# Mutating a nanobody against a YdhG-like domain-containing protein

The target was a YdhG-like domain-containing protein: MGTIDDYLGGLDDHDRAAIERVYAIARELVPEAEQGTSYGMPALIYHGKPLLSVMRTKKHIGVYPFGQDAVTAAAPLLDGFDHDKGTIRFQPNTPLPDDTIAAFVLFRRDQIG

The starting nanobody, numbered sequentially along its chain, was: EVQLVESGGGLVQPGGSLRLSCAASGRTFSRLYMGWFRQAPGQEREFVALITSSGGKTDYSDSAKGRFTISRDNAKNTVYLQMNSLKPEDTGVYFCAALELRGRPELYWGQGTQVTVSS

Here is the predicted structure of the unmutated complex.
């Protein structure tokens, strides 16, 4: 069991499904990524650097693509979703589009190199 | 599958301007999101600007806002970066990027063009 799998095991079904979906898309795009820990969070790790963490908070699900530039570069695809330089936020019943997830994952992957 | 060729880099004094161009081939340009990134020696590649496939939305890094303008000409399959009020901090290799979202998503890069801002 990996760090993300352990984290997901503690979530209710609705949050778990929403978070699993984001990780599934990321792992399809970056199959070399492995589960690990970064900044105290379960995360996908690519070439020794953090690629992505997705976490439930009290008010929303937060997406941390580990680069302010990755969020900014994806911003034209973030209509209707709260975001700042380091975080994208969504609710489980209003999931992020696949294309938006692909954009910030691919930008971060290539930033890591 | 997508080939990107940057041009327009060079040496410029602080306060000066440059216009970068990126010619795209190999895929339908009008379906690509286009962007500019830069990299200084010893640093990670840094986002500068992005423009949507339609050209209807743009976004910029904090360091580029107010000084740089991204634009595209779909008839010429070309994206541009107009850089004004250049500073020594803007020095680096500028890379054109293309994001294809139809089919299997993929991100493509050009070879880069050097921009040097120095007195």
């Amino acid at each position: 069991m990996g760090t993300i799998d352990d984290y997901l095991g503690g979530l209710d079904d609705h949050d778990r499904a929403a978070i699993e979906r984001v990780y599934a898309i990321a792992r399809e795009l970056v199959p070399e990524a492995e589960q690990g820990t970064s900044y105290g969070m379960p995360a996908l790790i690519y070439h020794g650097k953090p690629l992505l963490s997705v976490m439930r908070t009290k008010k929303h699900i937060g997406v941390y693509p580990f680069g302010q530039d990755a969020v900014t570069a994806a911003a034209p695809l973030l209509d209707g979703f709260d975001h700042d330089k380091g975080t994208i936020r969504f609710q489980p019943n209003t999931p992020l589009p696949d294309d938006t997830i692909a954009a910030f994952v691919l930008f971060r992957r290539d930033q890591i190199g | 599958e997508v080939q990107l060729v940057e041009s327009g880099g060079g040496l410029v004094q602080p306060g000066g301007s440059l216009r970068l161009s990126c010619a795209a081939s190999g895929r339908t340009f009008s379906r690509l999101y286009m962007g500019w990134f830069r990299q200084a020696p010893g640093q990670e590649r840094e986002f500068v600007a992005l423009i949507t496939s339609s050209g209807g939305k743009t976004d910029y890094s904090d360091s580029a806002k107010g000084r740089f303008t991204i634009s595209r000409d779909n008839a010429k399959n070309t994206v541009y970066l107009q850089m004004n009020s250049l500073k020594p901090e803007d020095t680096g290799v500028y890379f054109c990027a293309a994001l294809e979202l139809r089919g299997r998503p993929e991100l493509y890069w050009g070879q880069g063009t050097q921009v040097t801002v120095s007195s």

All structures and binding outcomes described here were computed rather than measured.

## T52R, L99I and E106D

Together, T52R, L99I and E106D made for a far worse predicted binder than the starting design. Originally, Thr52 in CDR2 had grazed target Pro76. In CDR3, Leu99 had rested against target Ala103 and Phe107, and Glu106 had formed a salt bridge with target Arg109. The variant could not be placed reliably on the target, and no single mutation could be blamed. The starting design remained the template, the best design so far and the basis for the next variant.

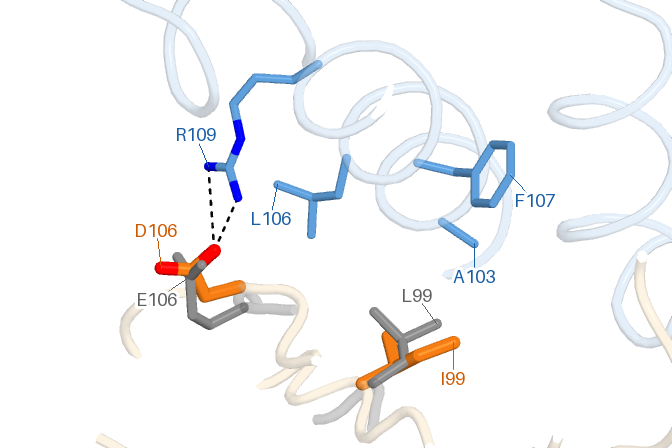
E106D and L99I near target Ala103, Leu106, Phe107 and Arg109, with old side chains gray, new ones orange and target residues blue. Throughout, dashed lines are the polar contacts of just the one model drawn; the text counts only contacts that most of the models share.

## Y33I, K57R and E106G

Binding after Y33I, K57R and E106G was predicted to be far weaker. In the template, Tyr33 in CDR1 lay against target Leu77, while Lys57 in CDR2 and Glu106 paired with target Asp79 and Arg109, respectively. Arginine preserved a charge and glycine removed one, but without a credible model of the complex, the cause stayed unresolved.

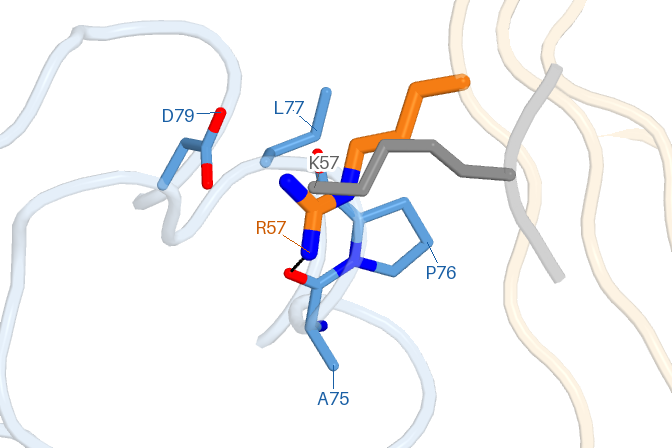
K57R beside target Ala75, Pro76, Leu77 and Asp79.

## S53P

There was reason to expect that S53P made binding stronger. Neither serine nor proline at this CDR2 position touched the target consistently, and framework Glu44 and Arg45 lost their contacts with target Gln111, so the contacts did not explain the gain. Proline restricts the backbone and may have steadied the loop. This variant became the template.

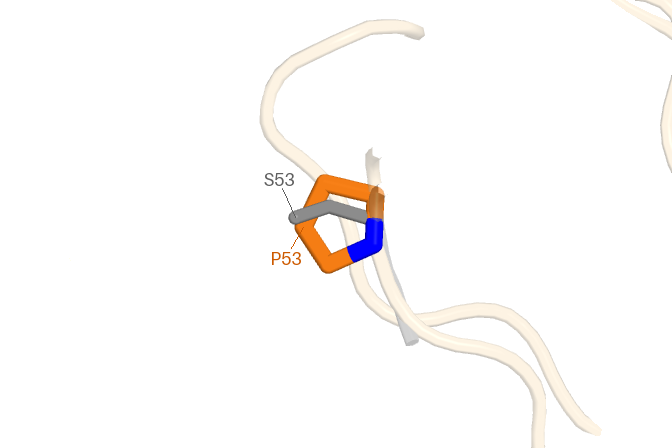
S53P, with no target residue near enough to be drawn.

## L107M

After L107M, the modelled binder held the target more loosely than the template did. Leu107 in CDR3 had fitted against Leu106, Phe107 and Asp110 on a target helix. Methionine kept the hydrophobic partners but lost Asp110, and binder Leu99 parted from target Phe107. A flexible, unbranched chain perhaps filled the site less well, and leucine was retained.

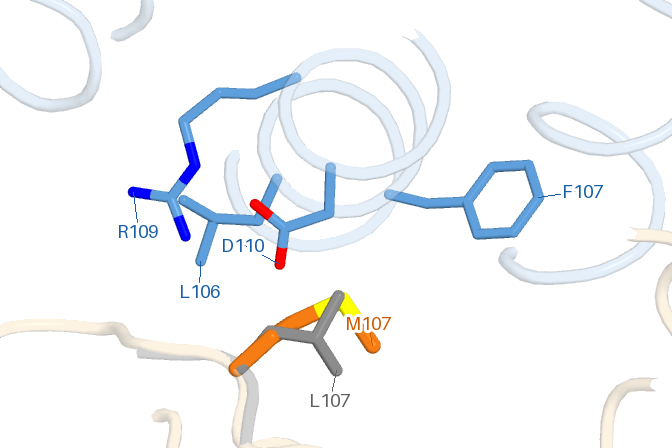
L107M beside target Leu106, Phe107, Arg109 and Asp110.

## D59N

Checked in silico, D59N looked like a large upgrade. Asp59 in CDR2 had simply leaned on target Pro76. Asparagine kept that contact, reached target Ala75 and formed a hydrogen bond to the backbone of target Thr72. Its amide can donate a hydrogen bond to a backbone carbonyl, which a charged aspartate cannot, and this probably accounted for the gain. D59N joined S53P in the template.

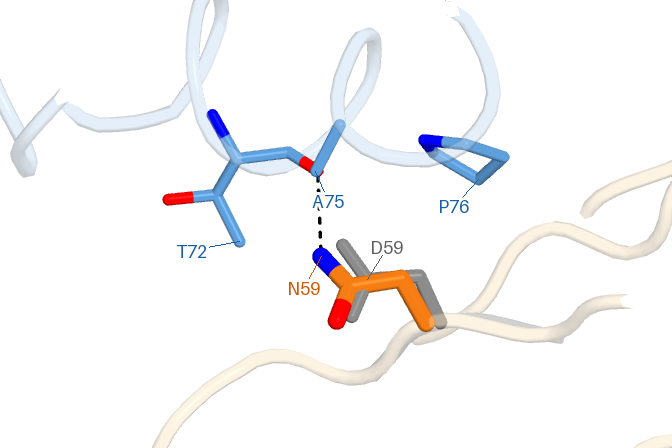
D59N beside target Thr72, Ala75 and Pro76.

## L107P

L107P was flagged as probably binding far more loosely than the template. No dependable bound structure emerged to show what replaced leucine's contacts with target Leu106, Phe107 and Asp110. Proline has less reach and no backbone NH, so it may have both removed packing and distorted CDR3.

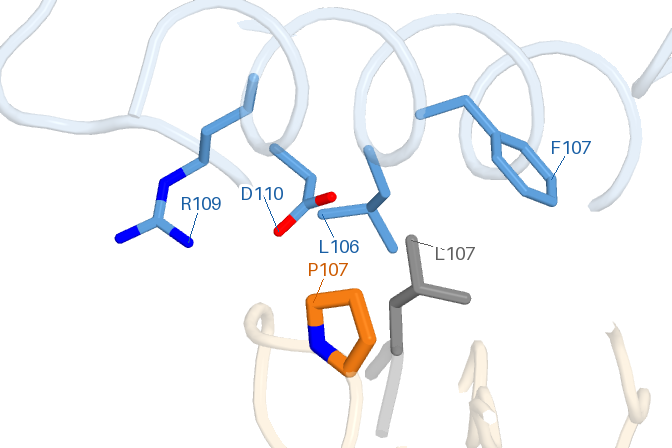
L107P with target Leu106, Phe107, Arg109 and Asp110.

## L107Y

Against the target, L107Y made for a far worse binder in the predictions. Tyrosine still met target Leu106 and Phe107, but not Asp110. In addition, binder Leu99 lost its packing against target Phe107, as did framework Trp109 against target Asp110. The bulky ring seemed to unsettle its neighbours, and the template was unchanged.

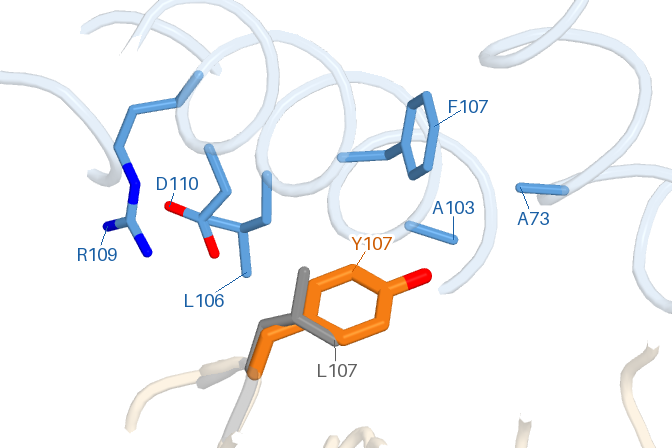
L107Y among target Ala73, Ala103, Leu106, Phe107, Arg109 and Asp110.

## L99V

Computed binding after L99V was far weaker. Binder Leu99 had spanned target Ala103 and Phe107, a helical turn apart, whereas valine reached only Phe107. Valine is also hydrophobic but is one carbon shorter, which suggested that reach and shape mattered here.

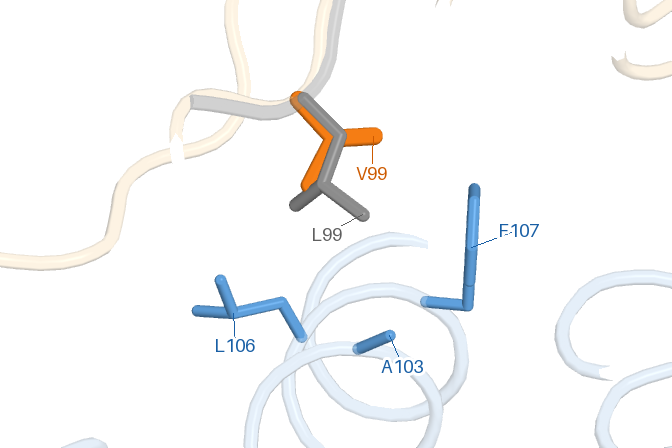
L99V beside target Ala103, Leu106 and Phe107.

## Y33P

Y33P was expected to make binding weaker. The tyrosine had rested on Leu77 in a target loop, which proline only brushed, and binder Leu99 lost contact with target Phe107. Either the reduced packing or a constrained CDR1 backbone could have been responsible. Tyrosine stayed.

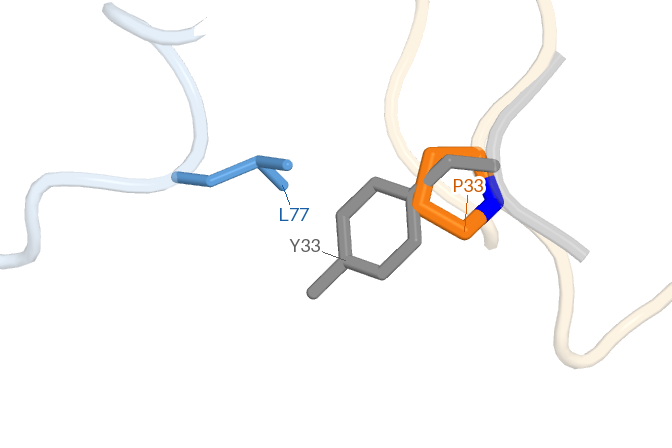
Y33P beside target Leu77.

## L99S

After L99S, the binder was predicted to hold on far more loosely than the template. The variant had no trustworthy placement on the target. Small, polar serine was presumably a poor substitute for leucine against the nonpolar surface of target Ala103 and Phe107, in keeping with the valine result.

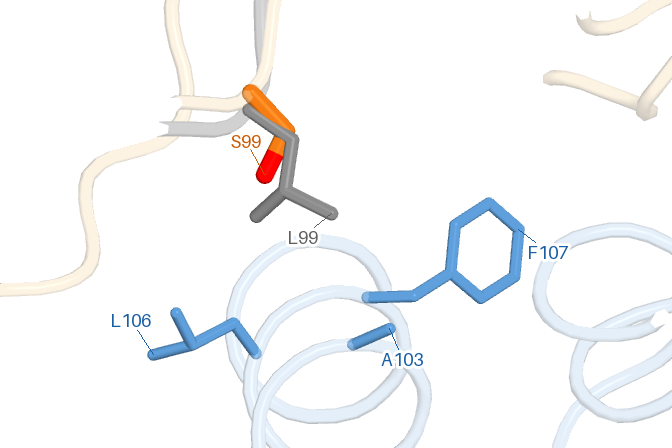
L99S with target Ala103, Leu106 and Phe107.

## L50V, G55D and P105R

Assessed computationally, the combination of L50V, G55D and P105R looked like an upgrade. In CDR2, Val50 kept leucine's contact with target Pro76 and exchanged target Phe107 for Ala73, while position 55 made no lasting contact before or after. In CDR3, Arg105 preserved proline's packing against target Leu29 and Ala102 and added packing and a salt bridge with target Asp98. Arginine can suit such a mixed site because it has a hydrocarbon stem and a charged tip.

Elsewhere, binder Tyr33 gained a hydrogen bond to the backbone of target Ala73 and contacts with target Pro76 and Phe107. Binder Leu99 left target Phe107, and binder Glu106 lost its salt bridge to target Arg109. No mutation could be credited alone, and all three entered the template.

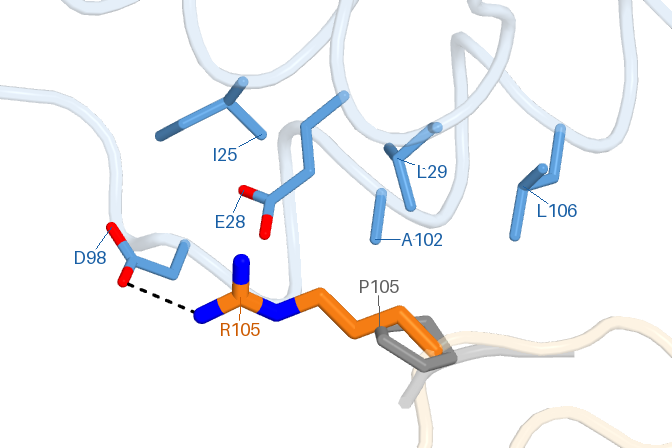
P105R among target Ile25, Glu28, Leu29, Asp98, Ala102 and Leu106.

## Y33I

On its own, Y33I was probably indistinguishable from the template in predicted binding. Isoleucine kept only target Leu77, giving up tyrosine's hydrogen bond and other packing. CDR3 also shifted: among other changes, Arg105 lost its salt bridge to target Asp98, while Leu99 gained target Leu106 and Phe107. The new packing may have offset the losses. The template kept Tyr33.

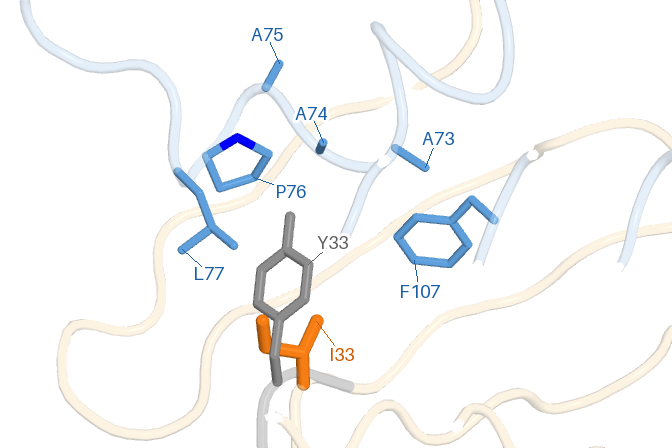
Y33I beside target Ala73 through Leu77 and Phe107.

## R102Q

R102Q made for an essentially unchanged binder in the calculations and was not adopted. Arg102 in CDR3 had bonded to target Asp99 through its own backbone, and glutamine made the same hydrogen bond. The side chain apparently contributed little.

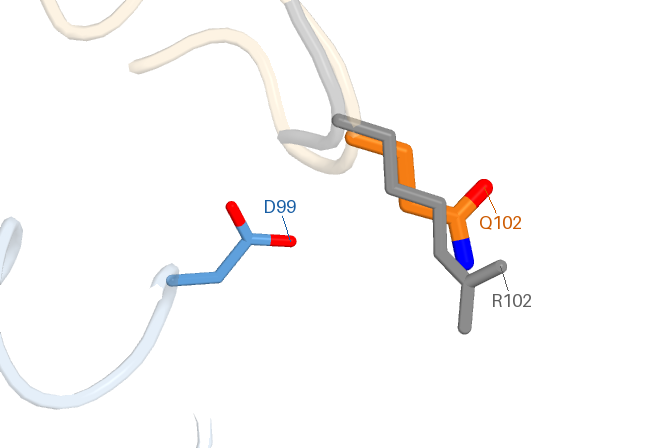
R102Q beside target Asp99.

## L107E

Binding after L107E was modelled as far weaker. Glutamate formed a salt bridge with target Arg109, but it abandoned target Leu106 and Phe107 and brought a negative charge close to target Asp110. Other CDR3 contacts were rearranged as well. Lost hydrophobic packing and charge repulsion likely outweighed the new ion pair.

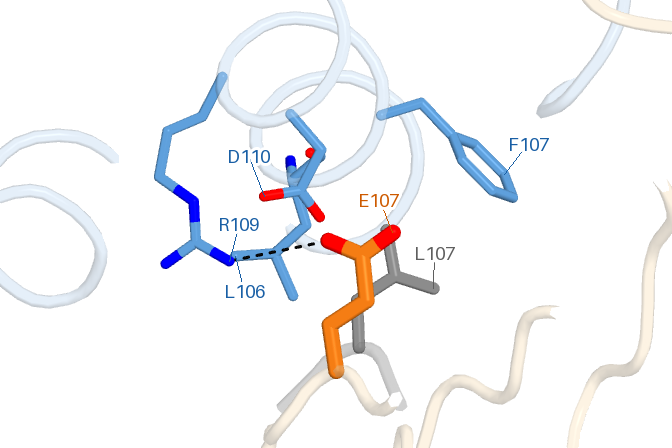
L107E beside target Leu106, Phe107, Arg109 and Asp110.

## Y33D, K57R and L107I

There was reason to expect far weaker binding from Y33D, K57R and L107I together. Asp33 lost tyrosine's contacts apart from a glancing one with target Leu77, and Ile107 held target Leu106 and Phe107 but not Asp110. Arg57 kept the salt bridge to target Asp79 and added a hydrogen bond to the backbone of target Pro76. A charge beside a nonpolar patch and altered branching at binder position 107 were both plausible causes, but neither was isolated.

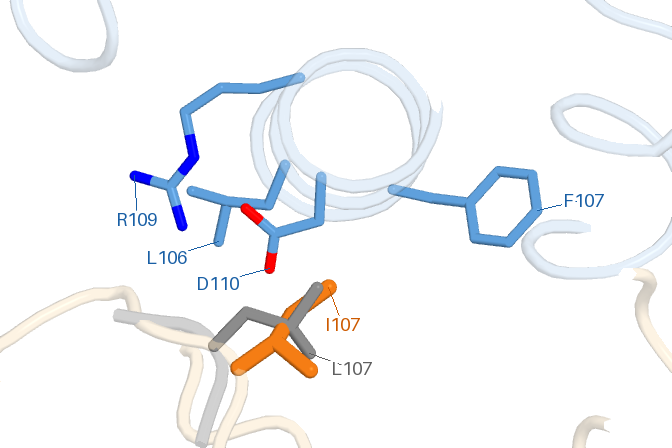
L107I beside target Leu106, Phe107, Arg109 and Asp110.

## R102K

After R102K, the binder was predicted to hold on about as tightly as the template. Lysine preserved the backbone hydrogen bond to target Asp99, and binder Arg105 gained a salt bridge to that same residue without evident benefit. Position 102 again seemed tolerant, and arginine was retained.

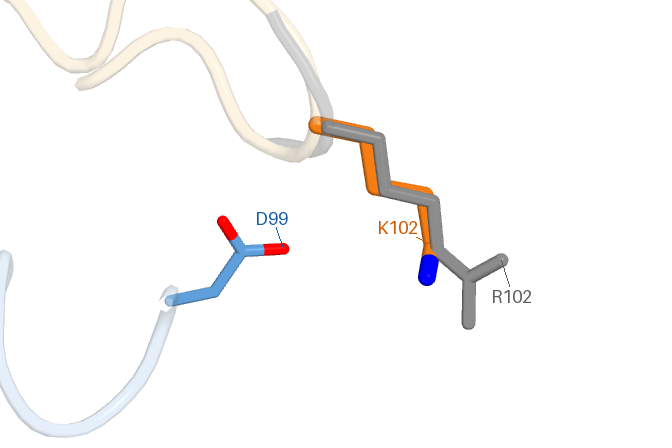
R102K beside target Asp99.

## What the predictions favored

The best design carried L50V, S53P, G55D, D59N and P105R, and was predicted to bind far better than the starting nanobody: EVQLVESGGGLVQPGGSLRLSCAASGRTFSRLYMGWFRQAPGQEREFVAVITPSDGKTNYSDSAKGRFTISRDNAKNTVYLQMNSLKPEDTGVYFCAALELRGRRELYWGQGTQVTVSS

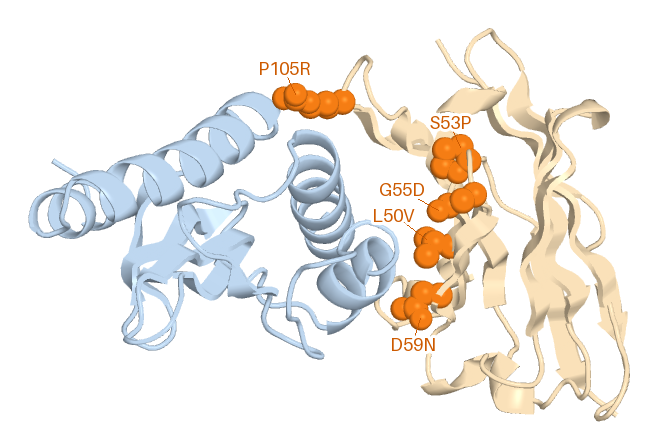
The final complex, with the target pale blue, the binder pale orange and side chains that differ from the start as orange spheres.

Against the target helix bearing Ala103, Leu106 and Phe107, the predictions favored leucine at binder positions 99 and 107. Smaller residues at 99 fared far worse, and methionine, proline, tyrosine and glutamate were all choices to avoid at 107. Framework Phe37, Phe47 and Trp109, with Leu101 in CDR3, supplied further packing.

Along target residues 72 to 77, the predictions favored a hydrogen bond donor at binder position 59, where asparagine gave the largest gain from a single mutation. Position 33 accepted tyrosine or, in the final template, isoleucine, but variants with proline or aspartate there fared poorly. Proline helped at 53, away from direct contact.

The favored design also matched binder Lys57, Asp62 and Arg105 to oppositely charged target Asp79, Lys85 and Asp98, although none of these positions was mutated alone. Position 102, which bonded through its backbone, tolerated both alternatives tried. Overall, the predictions favored adding polar contacts while preserving the close fit of the two key leucines.